# Mutating a minibinder against a DUF5675 protein

The target was a DUF5675 domain-containing protein from Gammaproteobacteria.

Target sequence: MPRTHLISVTRKWETEHSTISEFFISDALPHDGEIHHGFFLELEGPDTIEQRQRKRIVEGIFNLKWAISTNNRNIRRDLPLPHLYNSDVPDSRGIYIHVGNYPINSDGCLLIGRSRKVDEVSDSRSTLNALKKYLNRVGIENVRLIIKSEYQAV

Starting binder: QRSRREDDEELREEIKELWDQAVEEFDKPFEDADDDFDDEVYDELQEKAKALYLAFLKAIDEVRAQREERRERRR

This is the structural model for those sequences.
Amino acid sequence: MPRTHLISVTRKWETEHSTISEFFISDALPHDGEIHHGFFLELEGPDTIEQRQRKRIVEGIFNLKWAISTNNRNIRRDLPLPHLYNSDVPDSRGIYIHVGNYPINSDGCLLIGRSRKVDEVSDSRSTLNALKKYLNRVGIENVRLIIKSEYQAV
Amino acid sequence: QRSRREDDEELREEIKELWDQAVEEFDKPFEDADDDFDDEVYDELQEKAKALYLAFLKAIDEVRAQREERRERRR
């Protein structure tokens, strides 16, 4: 029977313009060229400036699948992309993990990076490629992604 | 006399307009570009994204400073 693999995502740093989470992959050791630890950058959640409340997605347990097409021209060259969905966030919302280093690169998706700064993640393309290598090896359908929050002082 | 809620709402609207302008500027090269541009062009677009985000932050700071100056003058 296929083993379920976990990507544990903890939102830790919130600013007026972004949310940054740290993620860990539960497997014992990554294979060569894969990743087991990194960061996601999302847009901000609710704040006193009252941007749209739904800019970042809700916490929860997400399924993953490969997206093979998208209406977002900025990310098409990197297809296929990991596509998050569950009953609260259906796949029609188009929530992907994709390349980008700054909040301006996101329309609500998760931007991946190897390290973080305030409102920034680094090495997004190489980090995405390392994640995709892992997902291809284990089968993306066997992976669950869990988002929770433990915000820290910025 | 304007309420603090009305002032905050106006500030949020100005920030949203600045954000939308920055996003529009970032999106333009992708709207016009062939989907098959090389990695060097992509890297240049990422440096532009950084510049646009920093300019957005500066514009927000200027809006906040102008609002604070107007409040100081009314005291």

Every structure and binding effect described here came from a prediction model, so each is a plausible estimate that was never measured.

## Candidate 1: W19F

W19, in the binder's first helix, lay against the target's L43, P103 and I104. Replacing it with phenylalanine was predicted to be beneficial, and this became the incumbent. F19 kept P103 and I104 but lost L43, while binder V23 gained I104 and a few contacts elsewhere faded. The smaller ring may have fitted this hydrophobic patch more comfortably.

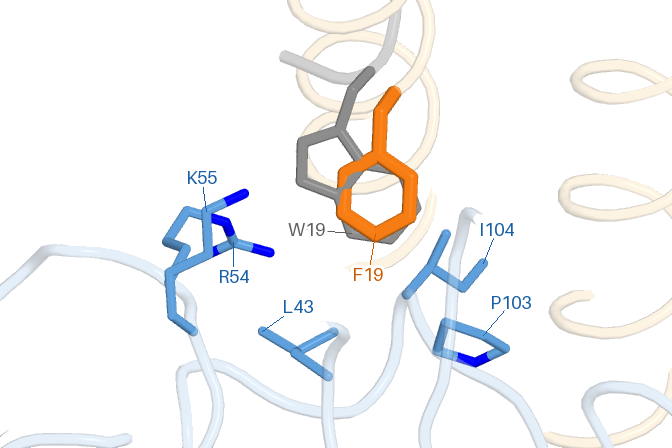
W19F near target L43, P103 and I104, with the old side chain gray, the new one orange and target residues blue. Each close-up shows one of several predicted models, with close polar atoms joined by dashes; a bond that most other predictions lack is treated as absent in the text.

## Candidate 2: D27H, A49K, F56W

D27 in helix 1 hydrogen-bonded to target N74, while A49 and F56 in helix 2 touched target I104 and H17, respectively. The candidate was far less likely to bind, by the model, which could not place it reliably. A long, charged lysine beside hydrophobic I104 was one possible cause.

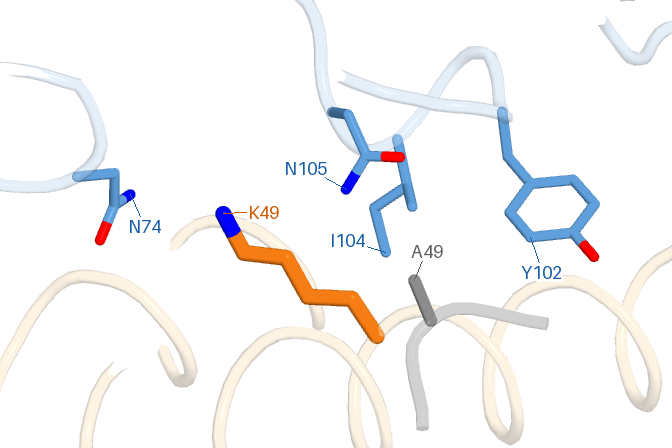
A49K near target Y102, I104 and N105.

## Candidate 3: F19H, F37P, L57Y

F19 covered target P103 and I104, F37 in the connecting loop met target R77 through its ring and a backbone hydrogen bond, and L57 in helix 2 grazed target H17. This set came out far behind in the prediction, with no dependable binding position. Histidine may have been too polar for the patch, and proline could have distorted the loop.

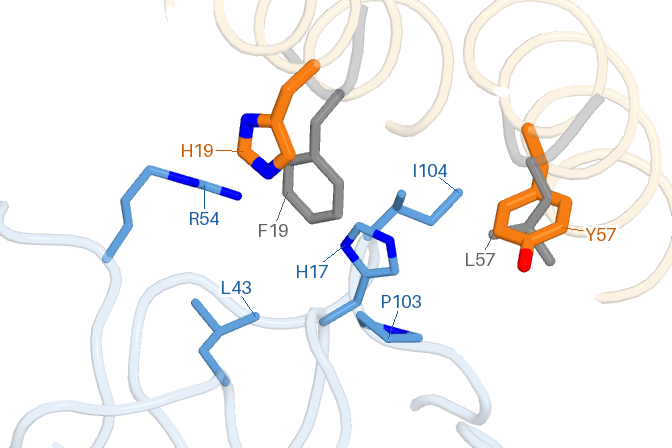
F19H and L57Y, overlaid on the earlier pose, near target H17, P103 and I104.

## Candidate 4: F19W, F30N, I60V

Tryptophan returned in place of F19, which lay on target P103 and I104. F30 in helix 1 had rested against target R73 and N74, and I60 in helix 2 had brushed target H17. The model predicted worse binding. W19 regained L43, N30 hydrogen-bonded to N74, V60 made no lasting contact, and binder D39 lost its salt bridge to target R77. The result agreed with the earlier preference for F19, although the other mutations may have contributed.

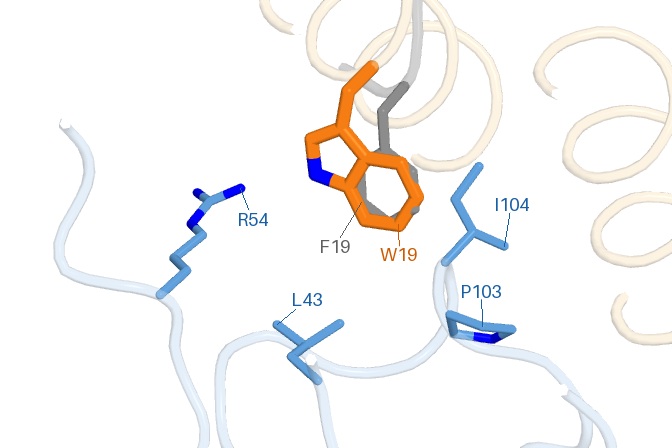
F19W near target L43, R54, P103 and I104.

## Candidate 5: I15K, F37Y, D38S, Y53F

I15 in helix 1 only skimmed target E16 and H17. In the loop, F37 held target R77 and D38 grazed it. Y53 in helix 2 lay against target Y102, P103 and D119, hydrogen-bonding to the last. The combination was predicted to bind better and took over as incumbent.

K15 formed a salt bridge with target E44 and hydrogen bonds to H17 and the E16 backbone. Y37 added a hydrogen bond to the target's N74 backbone, while S38 remained peripheral. F53 gave up the hydrogen bond but kept its packing and reached H17. A positive charge among acidic residues was an appealing explanation, though it was never tested alone.

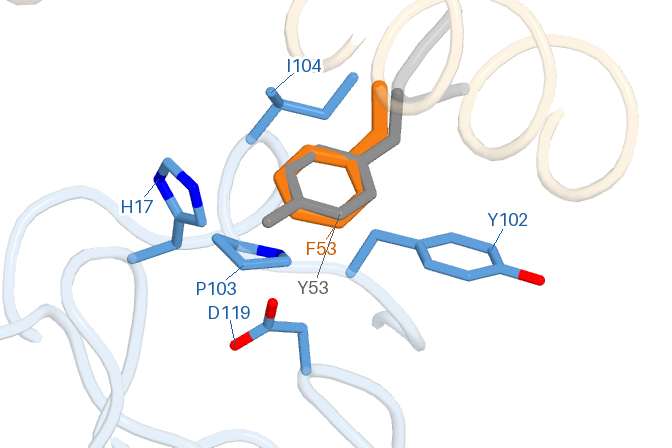
Y53F near target H17, Y102, P103 and D119.

## Candidate 6: F26N, A33V, R64K

F26 in helix 1 lightly touched target N74, I104 and N105, A33 in the loop had no stable partner, and R64 in helix 2 formed a salt bridge with target E16. The candidate came out ahead in the prediction, so all three mutations stayed. N26 settled against I104, and K64 preserved the salt bridge. V33 made a backbone hydrogen bond to target R73 as binder E31 lost its own. These exchanges did not clearly explain the gain.

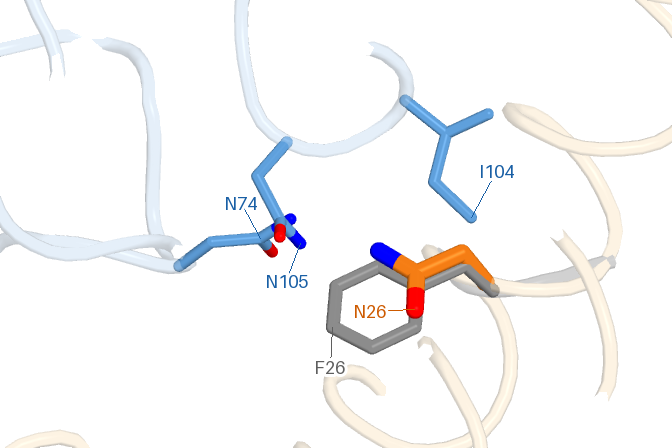
F26N near target N74, I104 and N105.

## Candidate 7: D27N, L52I, F56Y, I60V

D27 hydrogen-bonded to target N74. Along helix 2, L52 grazed target I104, F56 leaned on target H17, and I60 brushed target E16. By the model, the result was more likely to bind, and it became the incumbent. N27 kept the N74 bond, I52 fitted against I104, and V60 reached H17. Y56 added a hydrogen bond to H17, while binder K15 lost its bond to that residue. Closer packing around I104 and H17 may have helped.

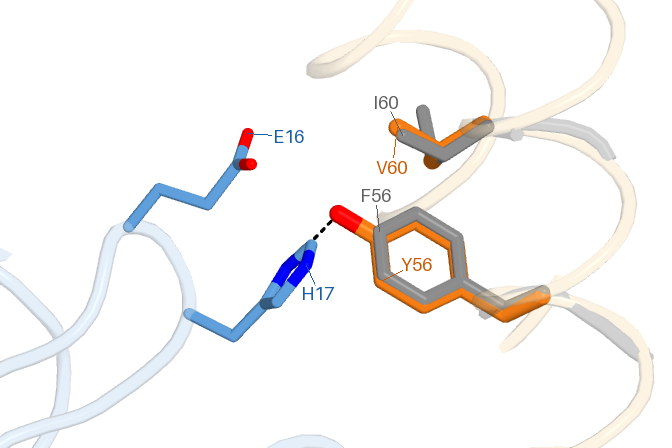
F56Y and I60V near target E16 and H17.

## Candidate 8: A22M

A22 in helix 1 sat just within reach of target I104. Methionine here was predicted to be deleterious. The longer side chain still only grazed I104, so the contacts offered no clear reason, though extra bulk evidently brought no extra packing.

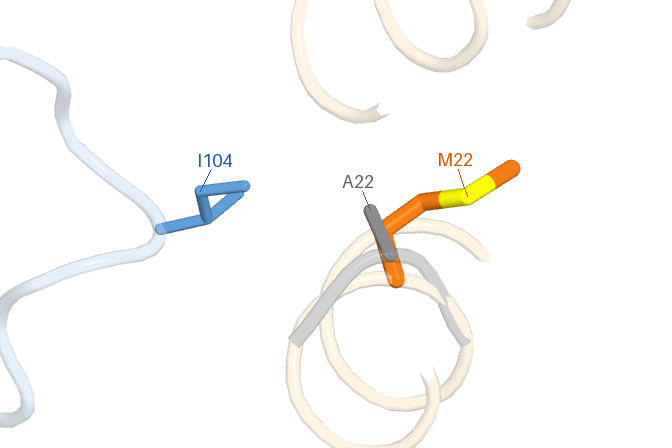
A22M near target I104.

## Candidate 9: K15E, F19K, E31K, F53D

K15 paired with target E16 and E44, and E31, late in helix 1, brushed target R73. F19 and F53 both covered target P103 and I104. Predicted binding fell sharply, and the model found no convincing arrangement. Charges in place of both aromatic rings probably spoiled the hydrophobic center, and E15 would have faced acidic neighbors.

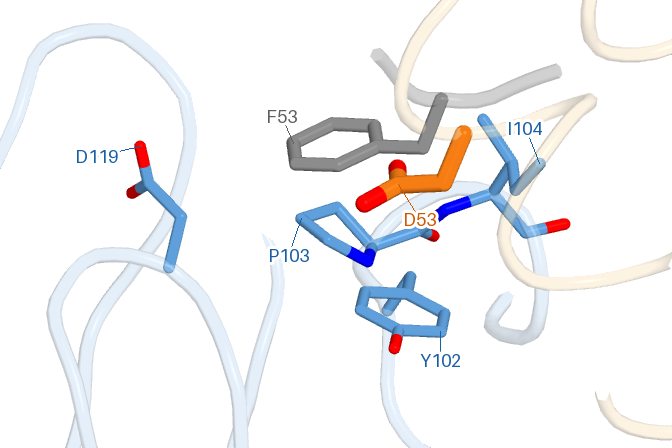
F53D, overlaid on the earlier pose, near target Y102, P103, I104 and D119.

## Candidate 10: A22I, D35S, L57I

A22 skimmed target I104, and L57 rested on target H17. In the loop, D35 lay against target R76 and shared a backbone hydrogen bond with target R77. The candidate finished behind the incumbent in the prediction. I22 gained I104 as binder V23 lost it, I57 kept H17, and S35 only grazed the arginines. A loosened loop may have been the cost.

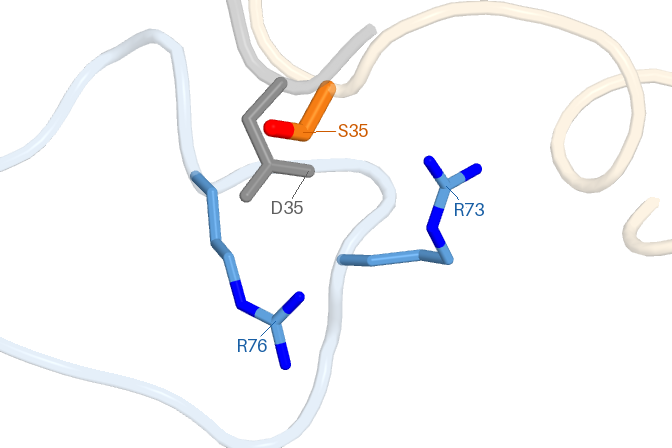
D35S near target R73 and R76.

## Candidate 11: A22E, S38T, V60A

A22 bordered target I104, S38 made a backbone hydrogen bond to target R77, and V60 touched target H17. These mutations were predicted to be strongly deleterious. E22 stayed marginal, T38 lost the hydrogen bond, and A60 had no steady contact. Binder K15 also lost its bonds to target E44 and the E16 backbone, suggesting that both ends of the interface had slackened.

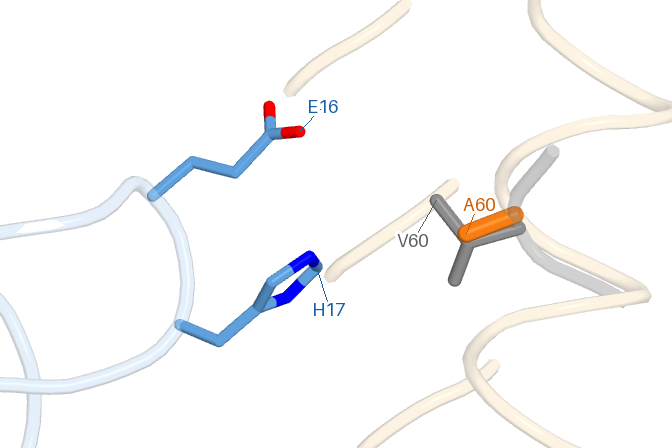
V60A near target E16 and H17.

## Candidate 12: E31K, K50E, F53I, Y56R

E31 grazed target R73. On helix 2, K50 lay along target Y102, F53 spanned target Y102, P103, I104 and D119, and Y56 bonded to target H17. The model judged binding much less likely and gave no trustworthy placement. Losing two aromatic rings could have stripped this helix of much of its contact surface.

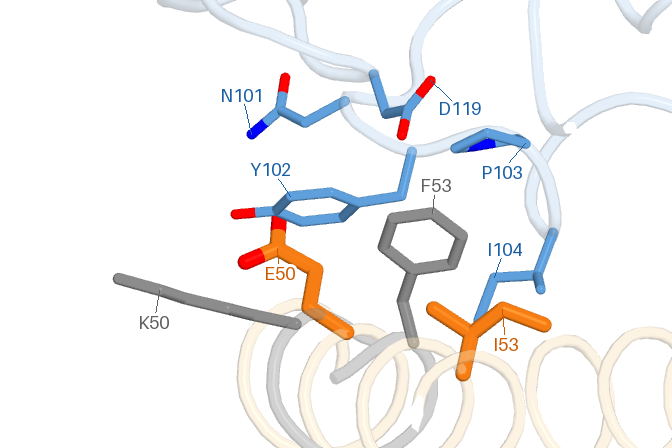
F53I and K50E, overlaid on the earlier pose, near target Y102, P103, I104 and D119.

## Candidate 13: Y42F

Y42, early in helix 2, touched target R77, V99 and R125. Removing its hydroxyl was predicted to be neutral, and the incumbent kept tyrosine. F42 retained V99 and R125 but lost R77, suggesting that the hydroxyl contributed little.

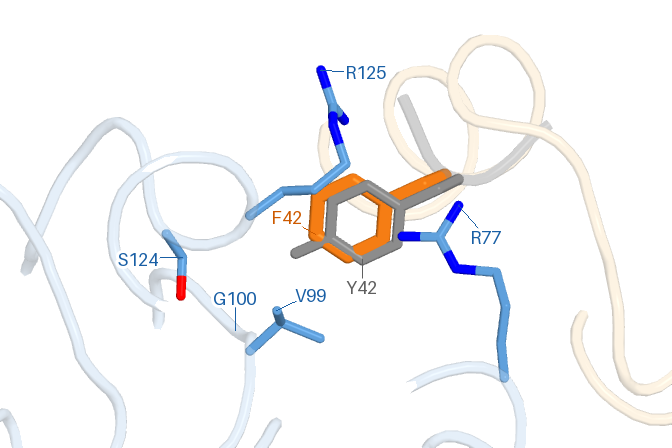
Y42F near target R77, V99 and R125.

## Candidate 14: F30I, D39Q, D43G

F30 rested on target N74. At the start of helix 2, D39 formed salt bridges with target R77 and R125, and D43 with R125. The candidate was predicted to bind far worse, and its position was uncertain. It had removed the negative charges that complemented these arginines, and glycine may also have weakened the helix.

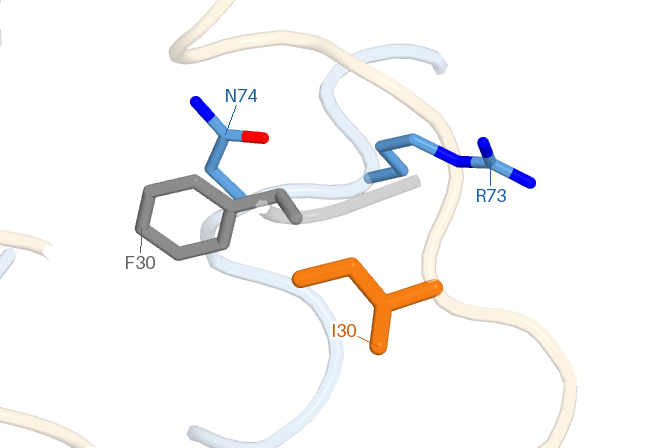
F30I, overlaid on the earlier pose, near target R73 and N74.

## Candidate 15: F19V, Y37E, D39Q, K50I

F19 filled the target's L43, R54, P103 and I104 patch. Y37 bonded to target N74 and R77, D39 paired with target R77 and R125, and K50 flanked target Y102. The prediction put this candidate far behind, without a reliable complex. Valine was probably too small to replace the ring, but the lost aspartate or tyrosine could have mattered as much.

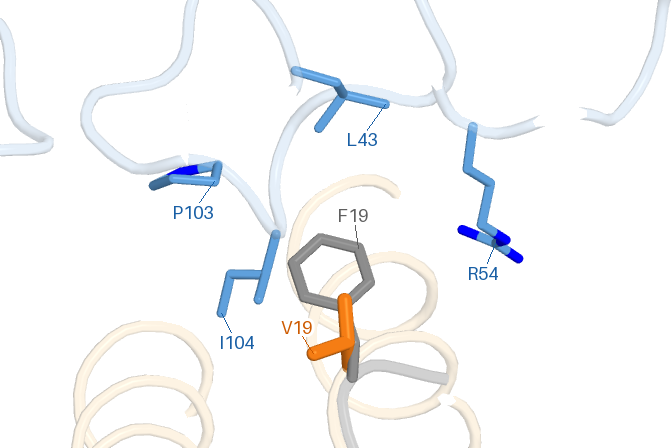
F19V, overlaid on the earlier pose, near target L43, R54, P103 and I104.

## Candidate 16: N27K, Q46V, V60I

N27 hydrogen-bonded to target N74, Q46 in helix 2 bonded to the target's N101 backbone, and V60 touched target H17. Binding was predicted to be much worse. K27 had no lasting partner, V46 only skimmed N101 and Y102, and I60 brushed target E16 instead of H17. The lost hydrogen bonds were a likely cause, since valine's side chain cannot make one and lysine may have been repelled by nearby arginines.

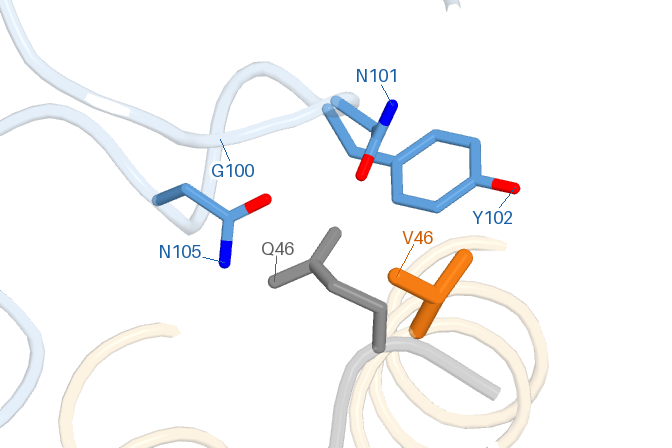
Q46V near target N101, Y102 and N105.

## Candidate 17: N26L, D43E, K50R, Y56F

N26 touched target I104, D43 paired with target R125, K50 lay along target Y102, and Y56 hydrogen-bonded to target H17. The model rated the candidate less likely to bind. L26 and R50 kept their partners, but E43 lost R125, F56 touched H17 without a hydrogen bond, and binder K15 lost target E44. The R125 salt bridge seemed to depend on side-chain length as well as charge.

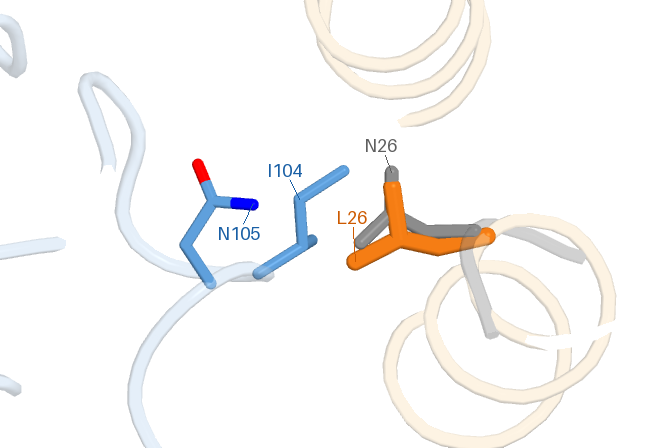
N26L near target I104 and N105.

## Candidate 18: K15E, N26K, F30I, Y37I

K15 paired with target E16 and E44, N26 touched target I104, F30 lay on target N74, and Y37 engaged target N74 and R77. Together the mutations were predicted to be highly deleterious. E15 sat close to the like-charged E16, and I37 kept only the backbone bond to R77. These changes probably outweighed new hydrogen bonds from K26 to the I104 backbone and from the I30 backbone to target R73.

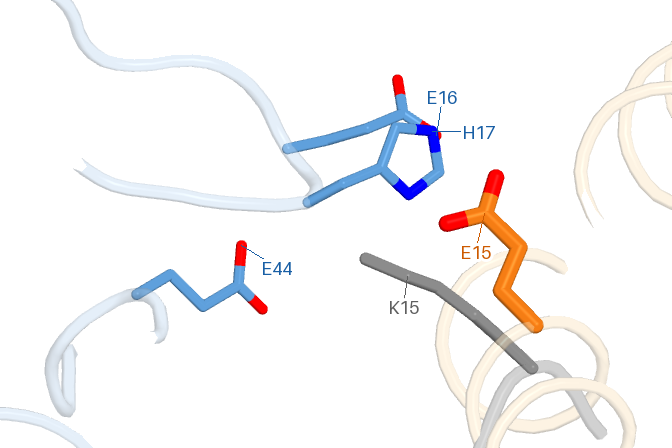
K15E near target E16, H17 and E44.

## Candidate 19: A22L, S38A, K50L, L57M

A22 grazed target I104, S38 bonded through its backbone to target R77, K50 flanked target Y102, and L57 touched target H17. This candidate trailed far behind in the prediction, and the model could not settle on a placement. No contacts were available to explain why, although every tested replacement of A22 had now appeared in a losing candidate.

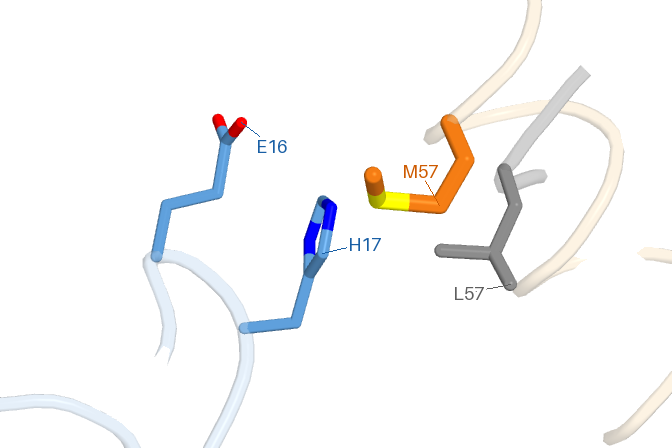
L57M, overlaid on the earlier pose, near target E16 and H17.

## What the target wants from a binder

The best design was candidate 7, which also carried the mutations from candidates 1, 5 and 6. It was predicted to bind far better than the starting binder, with a confidently modelled interface.

Final binder: QRSRREDDEELREEKKELFDQAVEENNKPFEDVDDDYSDEVYDELQEKAKAIFLAYLKAVDEVKAQREERRERRR

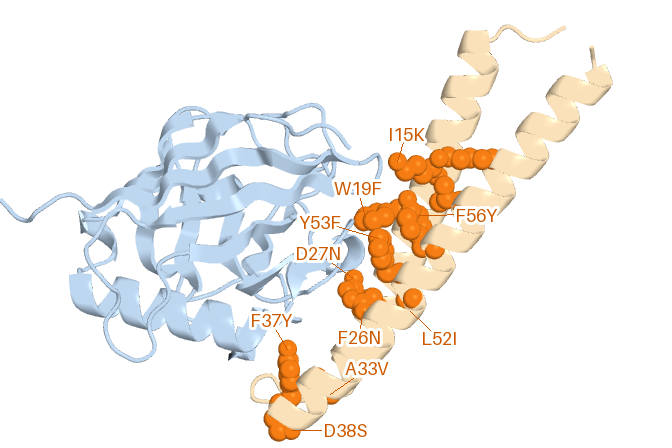
The final complex, with the target pale blue, the binder pale orange and side chains that differ from the start shown as orange spheres.

The predictions favored a hydrophobic center around target P103 and I104, covered by binder F19 and F53 and edged by V23 and I52. Phenylalanine beat tryptophan at binder position 19, and alanine beat methionine at 22. Those preferences came from single mutations, whereas most others were inferred from groups.

Around that center, the model favored complementary charges: binder K15 and K64 toward target E16 and E44, and the short acids D39 and D43 toward target R77 and R125. Binder Y56, L57 and V60 enclosed target H17. Hydrogen bonds ran from binder N27 and Y37 to target N74, from Q46 to target N101, and from the loop backbone to target R77. Binder position 42 accepted either tyrosine or phenylalanine.

The predictions argued against an acid at binder position 15, polar or nonaromatic replacements for F19 and F53, added bulk at 22, and losing the aspartates and hydrogen-bonding side chains around the rim.